# A nanobody against a BrnT family toxin

The site on this BrnT family toxin from Rhodobacterales poses a mixed chemical problem. Nonpolar side chains from a helix and several strands lie beside arginines and the chain's N-terminus, so a binder must cover a greasy surface while accommodating charges and backbone polar groups.

Target sequence: MRFSWDEAKREAVLAKHGIDFVDILPMFAGRLLVIPSHRDEPRWLAIGMVDGLEYAVVFTRRGDELRLISARRAKRNERRHYHAHEP

Starting nanobody: QVQLVQSGGGLVQAGGSLRLSCAASVRTFSTYTMGWYRQAPGKQRELVADIFPGGFKMYADSGKGRFTISRDNAKNTVYLQMNRLKPEDTAVYYCHAQDILDTSDGAWGQGTQVTVSS

Computed backbone of the complex, before any changes:
Amino acid sequence: MRFSWDEAKREAVLAKHGIDFVDILPMFAGRLLVIPSHRDEPRWLAIGMVDGLEYAVVFTRRGDELRLISARRAKRNERRHYHAHEP
Amino acid sequence: QVQLVQSGGGLVQAGGSLRLSCAASVRTFSTYTMGWYRQAPGKQRELVADIFPGGFKMYADSGKGRFTISRDNAKNTVYLQMNRLKPEDTAVYYCHAQDILDTSDGAWGQGTQVTVSS
């Protein structure tokens, strides 16, 4: 498995949310709460943590790629669900 | 560079089970996403399952409900338990390791043949 993304989308997310896809990758090394995000394409919403902060990342899977589609700070309800599902 | 050594595999009758193992020579196995892929003759290599450092797992539809990926971080090893095997599961199975915290290239195991006879 390898990470990938559209570079134009990476730049747009950075400009809009102040989040660089490269800096969010460590989120996937910790505990994740993952939910299906889209019925027409296999997309997932992953909630996880980087440096004490909760993030929400939309991704899809294509062969050996884990393709990042968007990233933002997790919303209040998403943070609540993330912490309520701790093992 | 990560070295991956696979074991397990072989010939089994349909309905049988096999367990594949893949041992990694790394210092920080706990930061690696581990995966199993397979390639049948004349087909492209395809995902079977991934397991993330935190325990999140993804399965391809073809093996969902029959295959289980697991990892033992103390032994630097990932496993694939394959149950209720079918002839269409016949392929070479490859282990893959990708360090989530490092953007360097991932590593592949040497491959192990799984043959399921009807």

All structures and binding effects here are computed, not measured. Numbering is sequential along each chain rather than by an antibody scheme. Every mutation is in the nanobody, and each mutant is compared with the baseline, the best design up to that point.

## Around the target's N-terminus

T103->N changes a CDR3 threonine that only grazes target L25. Per the model, the mutation probably enhances recognition of the target. Asparagine hydrogen-bonds to the backbone of target F3 and packs against F3 and L25, while binder D50 gains contact with target M1. The amide seems to reach a backbone group that the shorter threonine cannot. N103 enters the baseline.

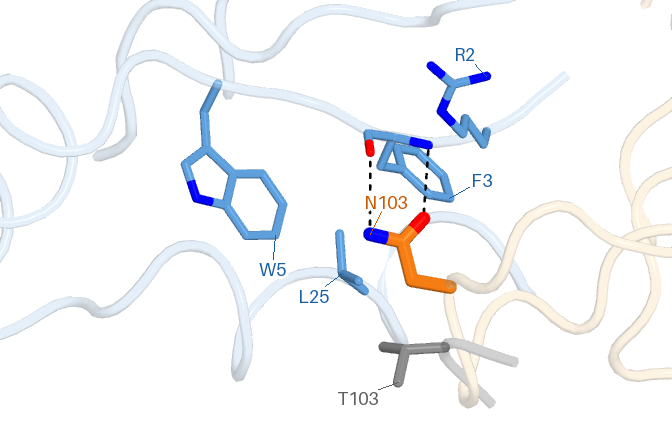
T103->N near target R2, F3, W5 and L25, with the old side chain gray, the new one orange and target residues blue. In every panel, a dashed line is a polar contact in that particular model; the description keeps to bonds found in a majority of the models.

In CDR1, T33->N replaces a residue resting on target M1. This mutant is classed as affinity-enhancing in the prediction. Asparagine also rests on M1, and binder D50 loses its contact there, so the contacts do not explain the gain. N33 is carried forward.

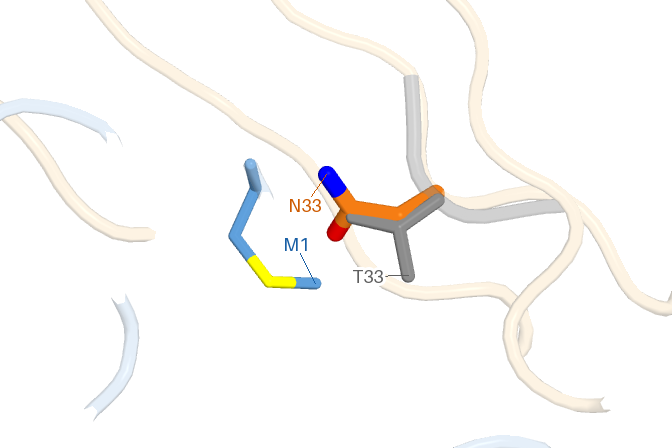
T33->N beside target M1.

## The strands and the helix edge

M58->L alters a CDR2 methionine lying across target W44, F59 and R61. The mutation is predicted to be highly detrimental to binding. Leucine keeps only W44, and elsewhere the binder loses N33's packing on target M1, Y37's hydrogen bond to the M1 backbone and F56's contact with target L32. Spanning this surface probably takes methionine's length and flexibility. M58 stays.

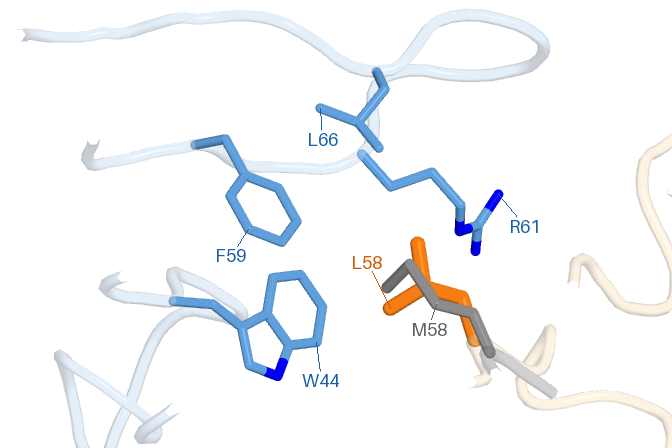
M58->L with target W44, F59, R61 and L66.

L101->W changes the CDR3 leucine that sits on P26 of the target helix. With this mutation, the complex is expected to form far less readily. The model finds no reliable pose, so there are no new contacts to interpret. The indole may be too bulky here, and leucine is retained.

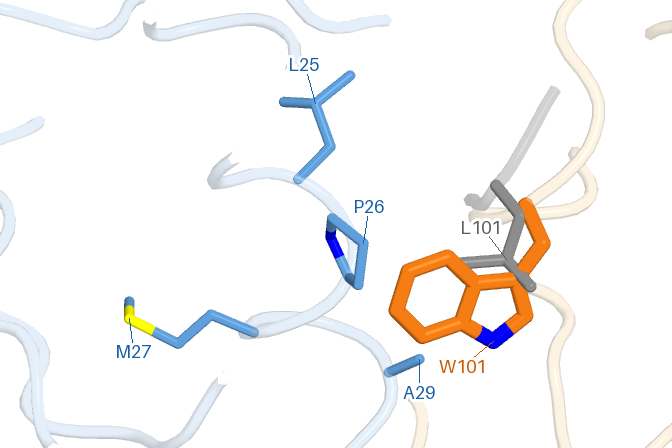
L101->W laid onto the baseline pose, near target L25, P26, M27 and A29.

G54->Q adds a side chain to a CDR2 glycine that brushes target A29 and G30. In the model, this likely leaves complex formation about the same. Glutamine packs against target G30 and R31, but these contacts may be too exposed to contribute much. The baseline keeps glycine.

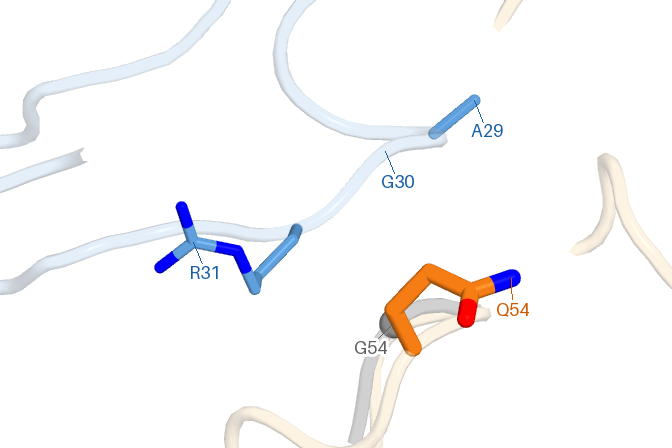
G54->Q beside target A29, G30 and R31.

## CDR1 and CDR3 near target M1 and F3

N33->K replaces the asparagine packed against target M1. The predicted consequence is greatly weakened binding. Lysine still touches M1 but brings a positive charge close to target R61. Binder Y37 also loses its hydrogen bond to M1, and binder F52 its packing there. Repulsion plausibly unsettles a region that accepts neutral threonine or asparagine. N33 remains.

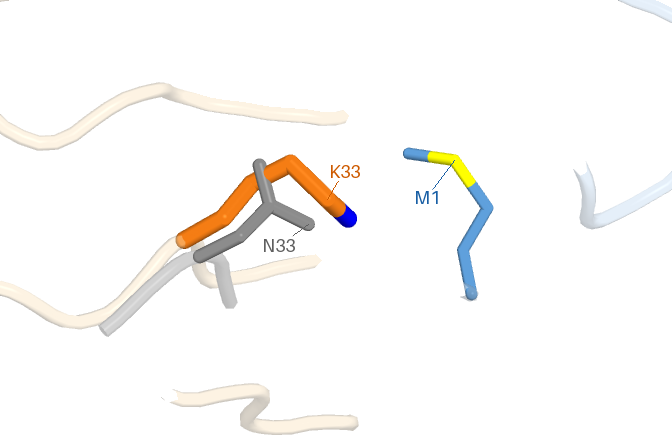
N33->K beside target M1.

I100->V trims one carbon from a CDR3 residue that contacts target F3, F28 and A29. Per the model, recognition probably stays largely intact. Valine keeps all three partners, although binder F56 slips off target F59. Either beta-branched side chain appears able to cover this patch, and the baseline keeps isoleucine.

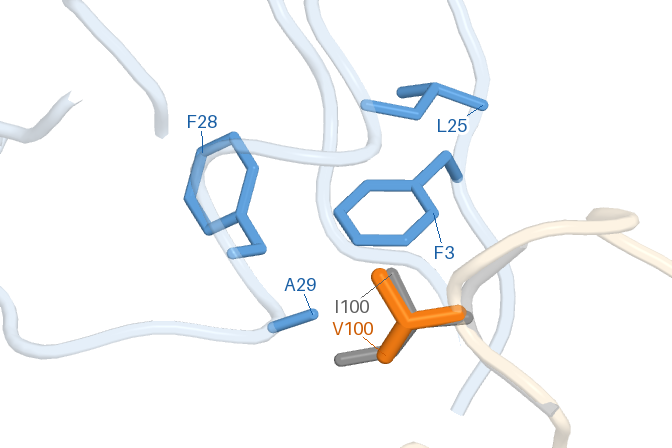
I100->V among target F3, L25, F28 and A29.

N103->F replaces the amide that bonds to the target F3 backbone and packs on F3 and L25. The prediction classes this mutant as affinity-reducing. The ring preserves the packing but cannot make the hydrogen bond. Binder Y37 and H96 also lose their bonds to the target M1 backbone, while binder Q98 gains one and binder L47 and I100 pick up contacts. Packing alone seems insufficient at this position, so N103 stays.

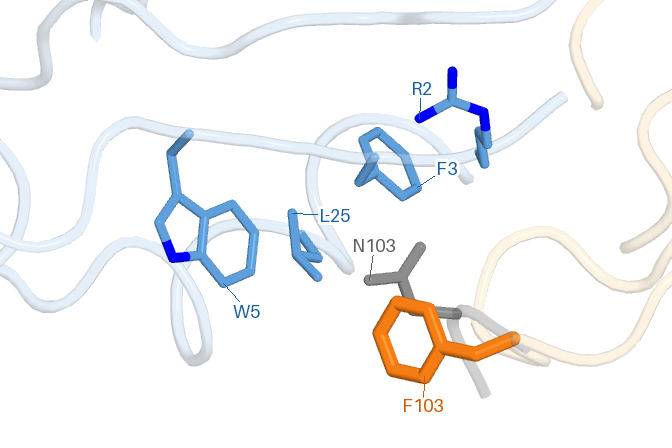
N103->F near target R2, F3, W5 and L25.

## CDR2 against target F28 and A29

P53->L changes the proline resting on target A29. Applied to this binder, it is predicted to be severely detrimental to binding. No dependable pose emerges. Proline may hold the loop in shape, or leucine may be too large for so close an approach. P53 is kept.

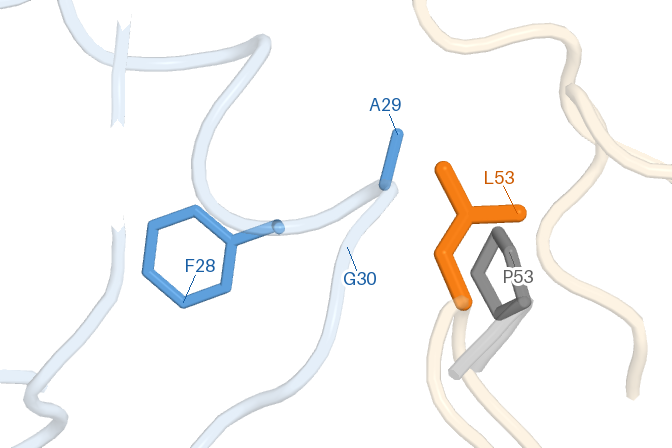
P53->L laid onto the baseline pose, near target F28, A29 and G30.

F52->I removes an aromatic ring that bridges target M1, F28 and L66. The modelled complex forms much less readily. Isoleucine gives up all three partners and touches target L32 instead. Binder F56 shifts from target L32 to W44, binder Q98 and I100 gain contacts, and binder Y37 loses its bond to target M1. A smaller, branched side chain apparently cannot fill the ring's place. The mutation is dropped.

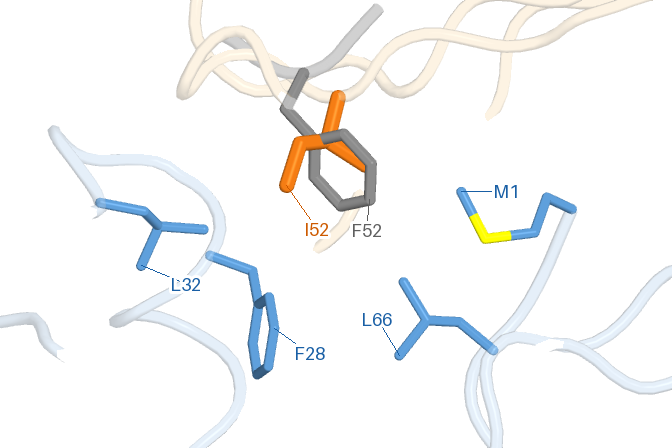
F52->I with target M1, F28, L32 and L66.

F52->Y adds a hydroxyl to that same ring among target M1, F28 and L66. According to the model, this likely disfavors complex formation strongly, and the binder has no well-defined pose. The hydroxyl may be crowded or buried without a partner. Together with the isoleucine result, this suggests a close-fitting nonpolar pocket. F52 stays.

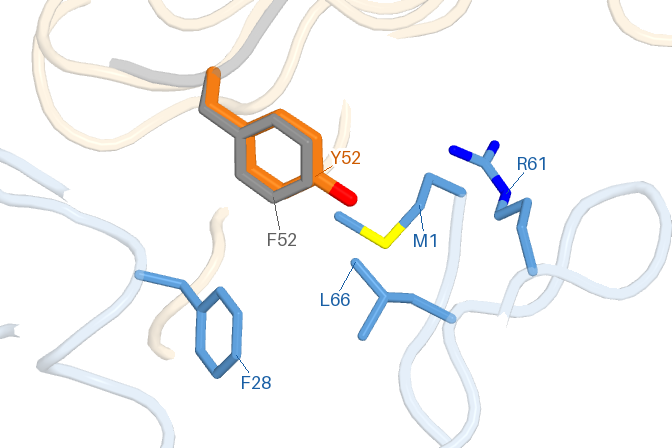
F52->Y laid onto the baseline pose, near target M1, F28, R61 and L66.

## CDR3 between the helix and the N-terminus

I100->F puts a ring where isoleucine contacts target F3, F28 and A29. The computed consequence is much weaker binding. The model cannot place this mutant with confidence. Since valine is tolerated, the likely problem is too much bulk for the space. I100 remains.

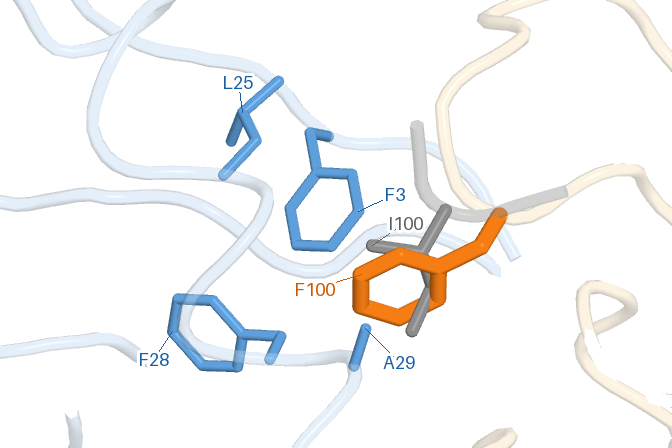
I100->F among target F3, L25, F28 and A29.

D105->W replaces an aspartate in marginal contact with target R2. Per the model, it probably impairs recognition. Tryptophan makes no consistent contact with the target, so the mutant may be giving up a loose attraction to the arginine for nothing in return. Aspartate is retained.

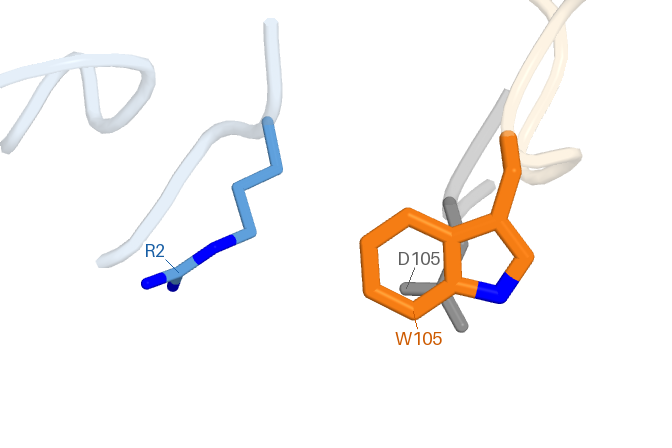
D105->W near target R2.

N103->E puts a longer, charged side chain in place of the asparagine that packs on target F3 and L25 and bonds to the F3 backbone. This mutant is predicted to be strongly affinity-reducing. Glutamate loses those contacts and merely skims target M1. Binder Q98, D99 and I100 gain contacts with M1, but Y37 loses its bond there, and binder F52 and F56 leave target F28 and F59, respectively. A carboxylate cannot donate a hydrogen bond and is costly to bury, which may explain the rearrangement. N103 is kept.

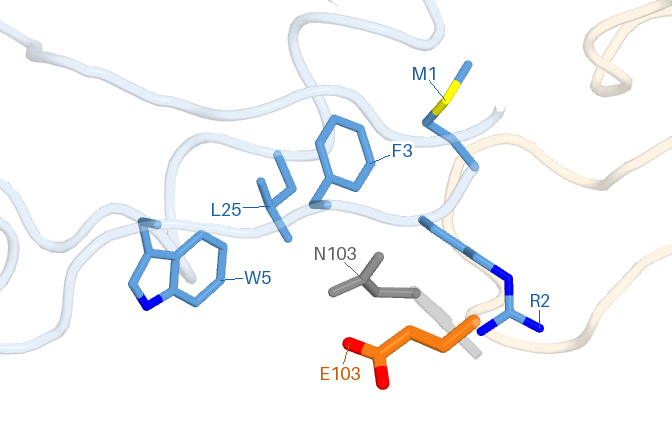
N103->E near target M1, R2, F3, W5 and L25.

Q98->M changes a glutamine that lightly touches target M1, R2 and F3. The mutation is predicted to be beneficial for binding. Methionine packs against both M1 and F3. It has a similar reach to glutamine, and its nonpolar end probably suits these hydrophobic neighbors better than an amide does. M98 joins the baseline.

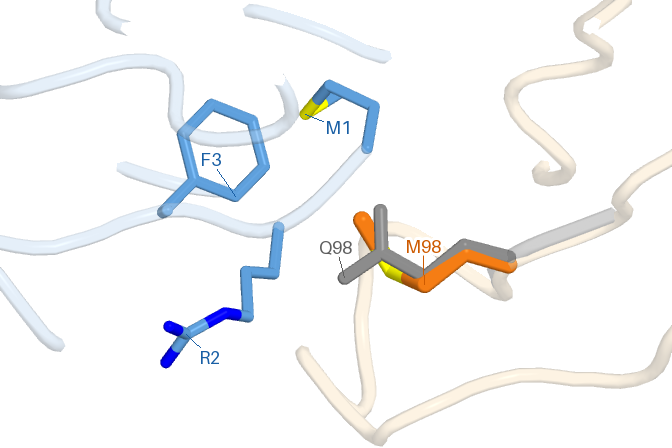
Q98->M beside target M1, R2 and F3.

## CDR2 on the strand face

F56->H replaces a ring that covers target L32, V34 and F59. The complex is then expected to form less readily. Histidine holds only V34, while binder F52 picks up target L32. The smaller, more polar ring is probably a poorer cover for this greasy surface. F56 stays.

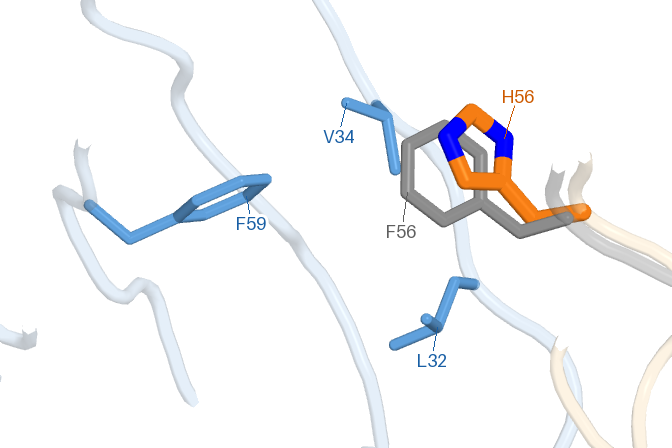
F56->H with target L32, V34 and F59.

## What the target wants

The best design combines T33->N, Q98->M and T103->N. Its interface is modelled with confidence, and it is predicted to bind far better than the starting nanobody.

Final nanobody: QVQLVQSGGGLVQAGGSLRLSCAASVRTFSTYNMGWYRQAPGKQRELVADIFPGGFKMYADSGKGRFTISRDNAKNTVYLQMNRLKPEDTAVYYCHAMDILDNSDGAWGQGTQVTVSS

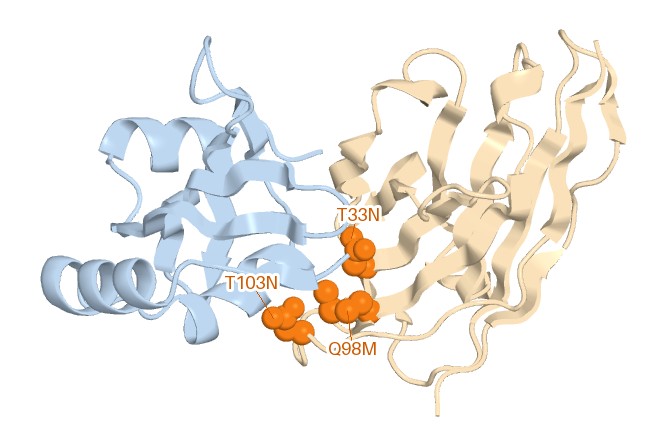
The final complex, with the target pale blue, the binder pale orange and the side chains that differ from the start shown as orange spheres.

The predictions favor a closely fitted hydrophobic core. In CDR2, that means phenylalanine at 52 and 56, proline at 53 and a long, flexible methionine at 58. In CDR3, it means isoleucine or valine at 100 and leucine at 101, against the target helix.

Around the target's N-terminus, they favor methionine at binder position 98 and neutral asparagines at 33 and 103, the latter bonding to the target F3 backbone. Aspartate is preferred to tryptophan at 105, while 54 accepts glycine or glutamine. Binder Y37 and H96 bond to the target M1 backbone, and binder D50 forms a salt bridge with target R61. These three are not varied, but every mutant seen to lose the Y37 bond fares worse, so it looks worth preserving.

The predictions argue against large aromatics at binder positions 100, 101 and 103, a hydroxyl or a smaller side chain at 52, and leucine at 53 or 58. They also disfavor histidine at 56, positive charge at 33 and negative charge at 103.